# Design review of a minibinder against GumN

The target was the conjugative transfer protein GumN from Asticcacaulis.

Target sequence: MFNLKNTRRTIVTGLLTAAAFLPMGFAAQAKEPSKPAPKMWVIKDADSTIYLYGSFHLLKPDTQWKTPGLDKVFNSADTLYLEVANLDDQQAAIALVQKYGVDPTGGLLKPYTPEQQKLIRETYAKYGLNIDQMLMYKPWLAGVMLTVAQMQKAGFDPNAGVDKTLLTAARARNLPVKGLETMEDQMKVLATGLFGEESTALLDMVKEDATVNETFGKLLTAWSIGDDKTLETLLVDEMKTKTPKTYEAVLVNRNRNWIAPIKDILAGSGTQLIVVGAGHLAGPDSVQNMLKKDGVKVEAYDYQAAQ

Starting binder sequence: EDDDPDDEPDEGETPEERRKRRARIFLLAIIWLVIALLVALANKDPDSKLSPWDWVIDQLRKAQ

Here is the predicted structure of the unmutated complex.
């Protein structure tokens, strides 16, 4: 075992010098693997094609995800399906946040000691948020506002995310956009499934403020290169085993609810592009695994090679 | 008995390790459910001098 290292060192030095010039010309002409990119799947029957693509909802503006291969798939689609079709309907969003995110008793900070309240105020202020103007908001809404502010301070932009980018492009060419769920369905999951009865969740988020950039950076990298195993590890495994009710509410139940609409799309005709958060396409309870259990053939699709 | 908590302590997991795990899970869950607030931020009135978040708070207040 150790003798192989010494032999390999001698061989590698000689081979690297000679190999650096010889295989460059010959290997460069061989069929190269597709450039790493976010994963896509395809579903086909006699007269329907469905492309399934994992979204990242906020991105740095310089993230190179919208490749020529993706553009070819997007331009071939007769309809774009997002999680929520009216993603850009601000009035609807505000009304629903008022309905599900407001507690008029103003008790947001009541569970916390004065020392804990000080930490919460300071952390929110770091991101330009005045928590004392948010006392009537439920913990889930306060948590969402912090998370998005943390991401934006790190250079992530919701206008640069996959969903908004494709929605804007679809509207520009009058491509129909449809949703797999309603904005209200999604808001209810936040209001009832995310923070549940656990009042300390906001404090946990605030105390872990310093680790957010590392976590999000790992997710972005794994998504960007199509590393499904790392996405499953980061998005699914821990949530499934440690917080199964959250996992059911956020991913599994929504995936299950989308199966009938997707099968209805497949029963129709034409080419469709379905774009959902990448977590829905990772792990044993993914959309594609639920479809396979129903007898639908779902295959990985190399949209980069289709160039 | 009382199995309302969605989070069970791991064998050997310290309180700090549990806190980090819980915060990570909440972050991930929020990221996949944030679409409603993305709409509000993306459609901020460009003539408003409010920050994106102050603008969202102001809209929520007006919707009352």

All structures and binding effects here were computed rather than measured, and they may be mistaken.

## V to I at position 39

The first mutant changed V to I at position 39, in the binder's first helix, where the valine had rested against target L87. Computed binding stayed about level, and the starting design was kept. The isoleucine still met L87 and also reached target P158, so there appeared to be room for an extra methyl group but little reward for it.

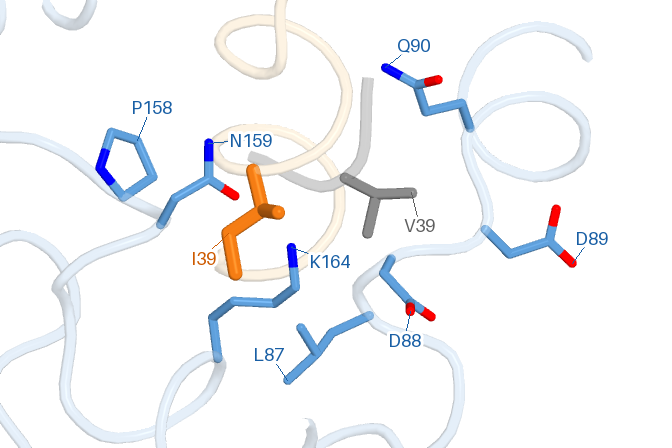
V to I at position 39, with the old side chain in gray, the new one in orange and target residues, including L87 and P158, in blue. The close-ups each come from a single predicted structure, whose polar contacts are dashed; a bond that most other predictions lack is treated as absent in the text.

## R to A at position 19 and D to E at position 54

This mutant paired R to A at position 19, in the first helix, with D to E at position 54, in the second. R19 had lain against target D204 and the similarly charged K207, while D54 had only grazed target G128 and Q133.

The pair came out far behind in the prediction and was dropped. The model could not place the binder reliably, leaving no new contacts to interpret. Losing the arginine beside D204 may have outweighed any relief from repulsion by K207, but neither mutation was tested alone.

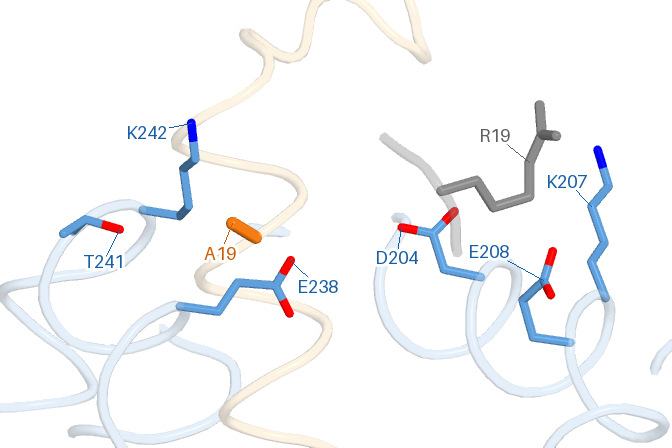
R to A at position 19, laid onto the earlier design's pose, with target D204, K207 and E208.

## R to Q at position 22

In the first helix, binder R22 had formed a salt bridge with target D204 and a hydrogen bond to target T200. Changing R to Q at position 22 brought a large predicted loss, and the arginine stayed. No dependable bound structure emerged. Glutamine can form hydrogen bonds but carries no charge, which suggested that the attraction to D204 mattered.

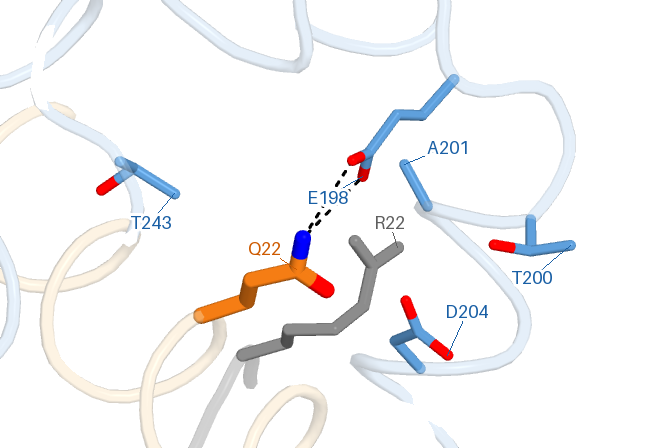
R to Q at position 22, shown with target T200, A201 and D204.

## R to L at position 22

The next mutation, R to L at position 22, put a hydrophobic side chain where the arginine had met target T200 and D204. Computed binding fell sharply against the starting design, and the leucine was rejected. The binder's placement was again uncertain. Leucine's side chain can supply neither a salt bridge nor a hydrogen bond, and nonpolar bulk was apparently no substitute.

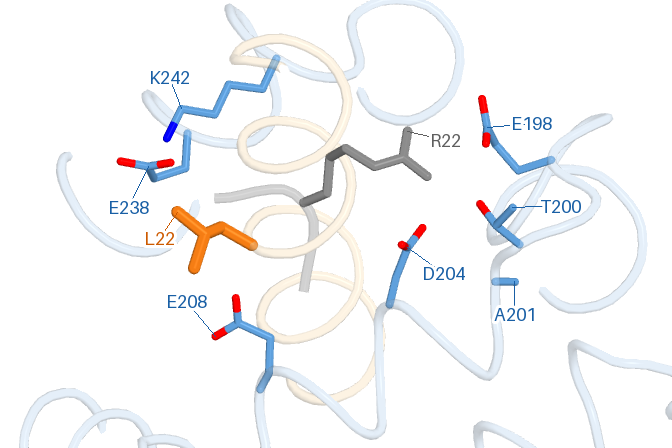
R to L at position 22, with target E198, T200, A201 and D204 among the residues drawn.

## I to N at position 31

Binder I31, midway along the first helix, had touched the aromatic target residue F216. With I to N at position 31, the design was much less likely to bind, by the model, and it was set aside. Its predicted complex was too uncertain to read. A plausible cause was the cost of stripping water from a polar amide to place it against a hydrophobic surface.

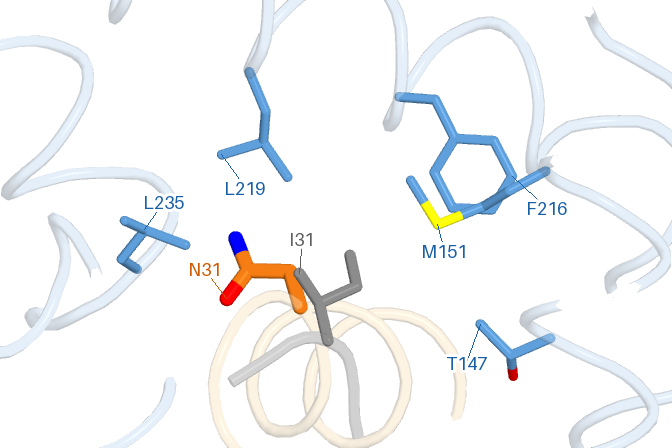
I to N at position 31, shown with target M151, F216 and L219.

## F to V at position 26

The mutation F to V at position 26 replaced a ring on the first helix that had nestled among target F195, A201 and M205. This mutant came out behind in the prediction, so the phenylalanine remained. The model gave no trustworthy arrangement of the chains, but valine was probably too short to fill the space the ring had occupied.

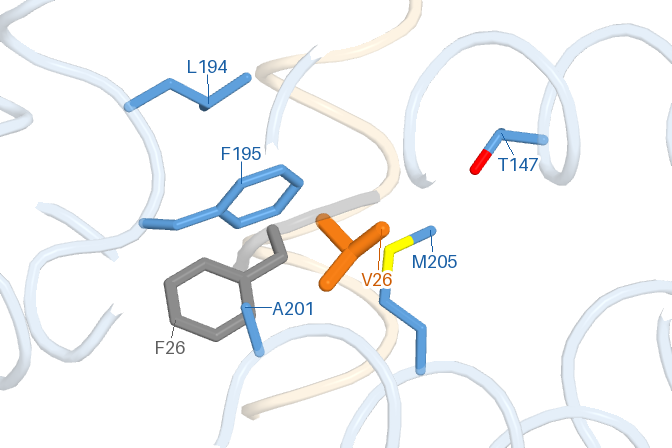
F to V at position 26, shown with target L194, F195, A201 and M205.

## R to K at position 22

Changing R to K at position 22 offered a different positive side chain to target T200 and D204, the arginine's partners. Computed binding went down, and the starting design remained the best design so far. The complex could not be modelled with confidence, although the loss was smaller than with glutamine or leucine. Charge therefore seemed to be part of the requirement, with arginine's reach and hydrogen-bonding geometry perhaps supplying the rest.

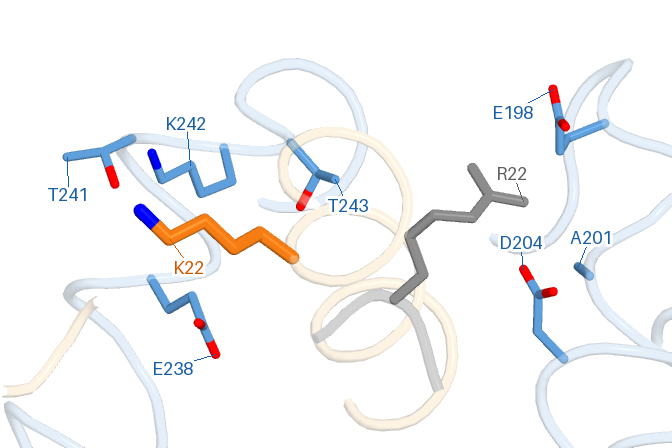
R to K at position 22, overlaid on the earlier design's pose, with target E198, A201 and D204.

## E to I at position 8 and L to I at position 28

This mutant combined E to I at position 8, in the binder's opening loop, with L to I at position 28, in the first helix. E8 had made only glancing contact with target K242, and L28 had sat against target L219 and L235. The modelled interface improved, and both mutations were carried forward in the best design so far.

Binder I8 lay against target K242 and P244, and its backbone formed a hydrogen bond with that of K242. I28 kept the leucine's partners and added target M239. Elsewhere, binder F26 gained contact with target L194, and binder V34 with target V144. A better seated loop, a closer fit of the helix or both could have accounted for the gain, since the mutations were not separated.

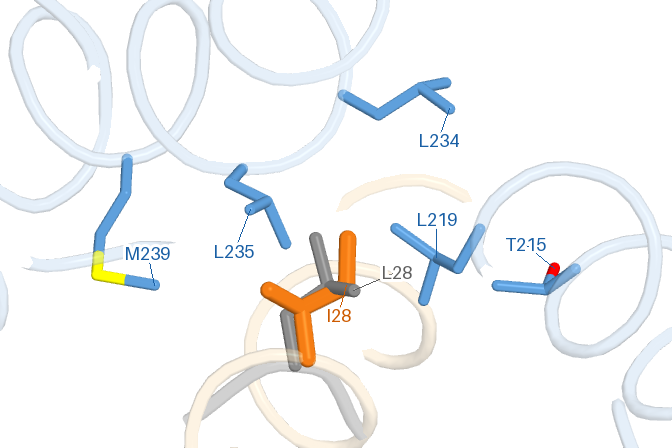
L to I at position 28, shown with target L219, L235 and M239.

## V to H at position 39

In the best design so far, binder V39 touched target L87 and D88. The mutation V to H at position 39 caused a steep drop in computed binding and was discarded. The model found no convincing way to seat the binder. Since isoleucine had been tolerated, the site seemed to suit aliphatic side chains better than a wider, polar ring.

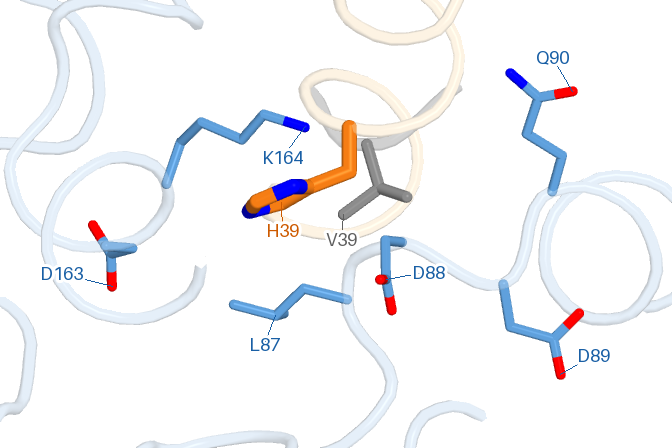
V to H at position 39, shown with target L87, D88, D89 and Q90.

## R to Q at position 21

Binder R21, early in the first helix, had lain alongside target E238 and K242. A change of R to Q at position 21 left the mutant far behind the best design so far in the prediction, and it was not kept. No reliable contacts could be read. Although R21 had shown no salt bridge, its length and its positive charge near E238 may both have helped.

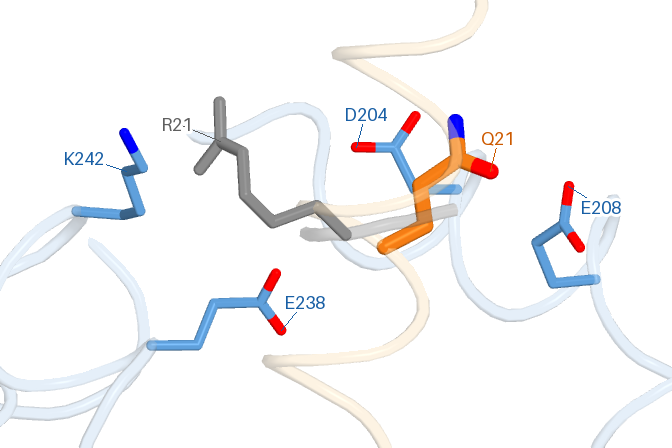
R to Q at position 21, placed on the earlier design's pose, with target E238 and K242.

## I to V at position 8 and I to F at position 57

Here I to V at position 8 accompanied I to F at position 57. I8 had met target K242 and P244, while I57, in the second helix, had touched target M134 and M145. There was no clear predicted gain or loss, and both isoleucines were retained.

V8 preserved the loop contacts, including the backbone hydrogen bond, and F57 added target L129 and Y137 to its partners. Binder I35 and N43 gained hydrogen bonds to target Q186 and N159, respectively, and binder L37 reached target W140. These added contacts did not explain the unchanged result.

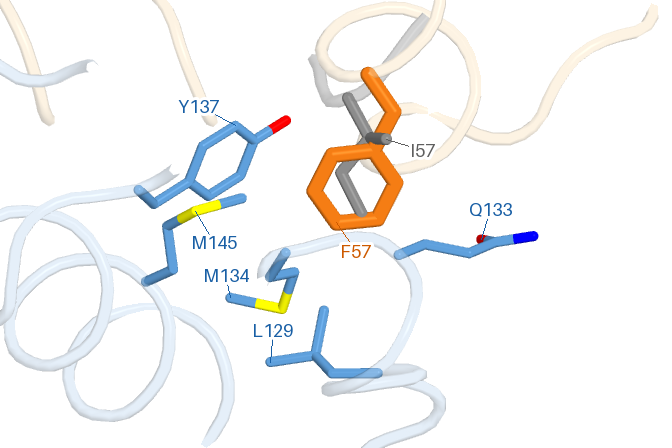
I to F at position 57, shown with target L129, M134, Y137 and M145.

## R to E at position 21

The mutation R to E at position 21 reversed the charge of the residue that had lain against target E238 and K242. The modelled interface deteriorated severely, and R21 was kept. The bound arrangement was unresolved. Glutamate may have been repelled by E238, but neutral glutamine had also fared very poorly, so the loss of arginine itself was the simpler explanation.

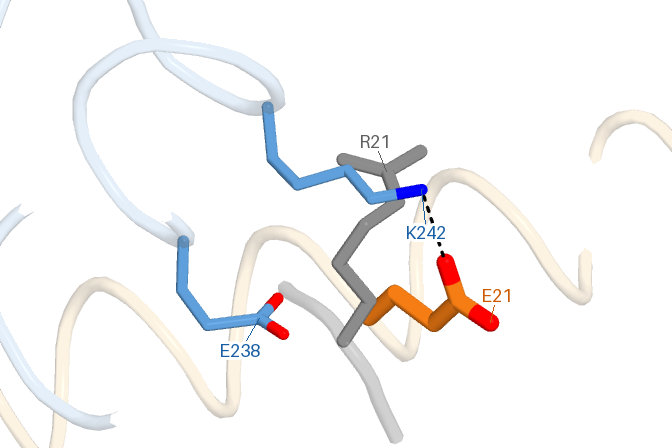
R to E at position 21, shown with target E238 and K242.

## I to L at position 31 and K to R at position 44

This mutant joined I to L at position 31 with K to R at position 44, in the loop between the helices. I31 had contacted target M151 and F216, whereas K44 had just brushed target Q90. By the model, the mutant was about as likely to bind as the best design so far, and neither mutation was adopted.

L31 kept F216 and exchanged M151 for target T147, while R44 stayed at the fringe of Q90. Binder N43 gained a hydrogen bond to target N159, but binder F26 lost target L194 and binder L27 lost target F216. Set beside the asparagine result, this suggested that position 31 needed hydrophobic character more than one exact shape.

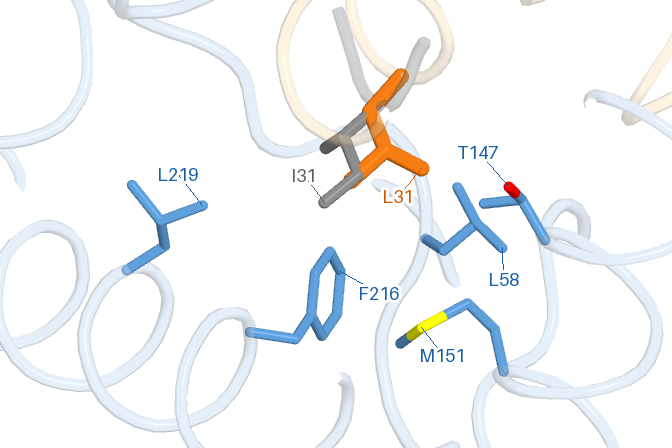
I to L at position 31, shown with target T147, M151 and F216.

## A to I at position 40

Near the end of the first helix, binder A40 had engaged the target only through a backbone hydrogen bond to Q90. Changing A to I at position 40 produced a large predicted gain, and the mutation was kept.

The isoleucine preserved that bond and settled against target A93, I94 and V97, probably covering a hydrophobic patch that alanine was too small to reach. Neighboring contacts shifted too. Binder V34 traded target V144 for H57 and V148, and binder L37 gained target M145. Binder F26 lost target L194, and binder W32 lost a backbone hydrogen bond to target H57.

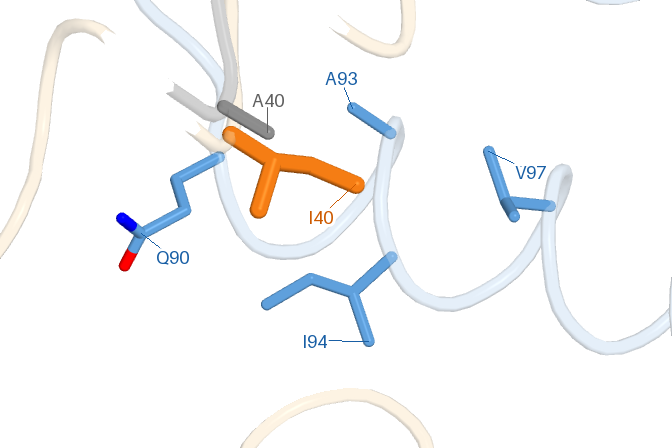
A to I at position 40, shown with target Q90, A93, I94 and V97.

## The final design and the target's preferences

The best design overall carried E to I at position 8, L to I at position 28 and A to I at position 40. It came out far ahead of the start in the prediction, with a confidently modelled interface.

Final binder sequence: EDDDPDDIPDEGETPEERRKRRARIFLIAIIWLVIALLVILANKDPDSKLSPWDWVIDQLRKAQ

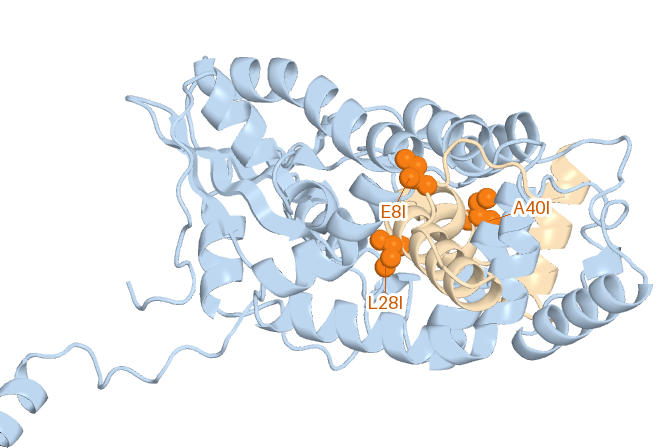
The whole final complex, with the target in pale blue, the binder in pale orange and the side chains that differ from the start as orange spheres.

The predictions favored a long hydrophobic stretch on the binder's first helix. It worked best with a large ring at position 26 against target F195 and M205, a nonpolar residue at 31 against target F216, valine or isoleucine at 39, and isoleucine at 40 against target A93, I94 and V97. Isoleucines at 8 and 28 were favored as a pair. Binder L27, I30, W32 and L33 also lay in the interface, as did D6 in the loop and W53 and L60 in the second helix, though none was varied.

At the polar end of the first helix, the predictions favored arginine at position 21, beside target E238, and at position 22, paired with target D204, where even lysine fell short. They argued against replacing those arginines, shrinking F26, or putting polar side chains at 31 or 39. Added bulk did not always help, and the clearest predicted benefit came where a small residue had faced a hydrophobic patch it could not reach.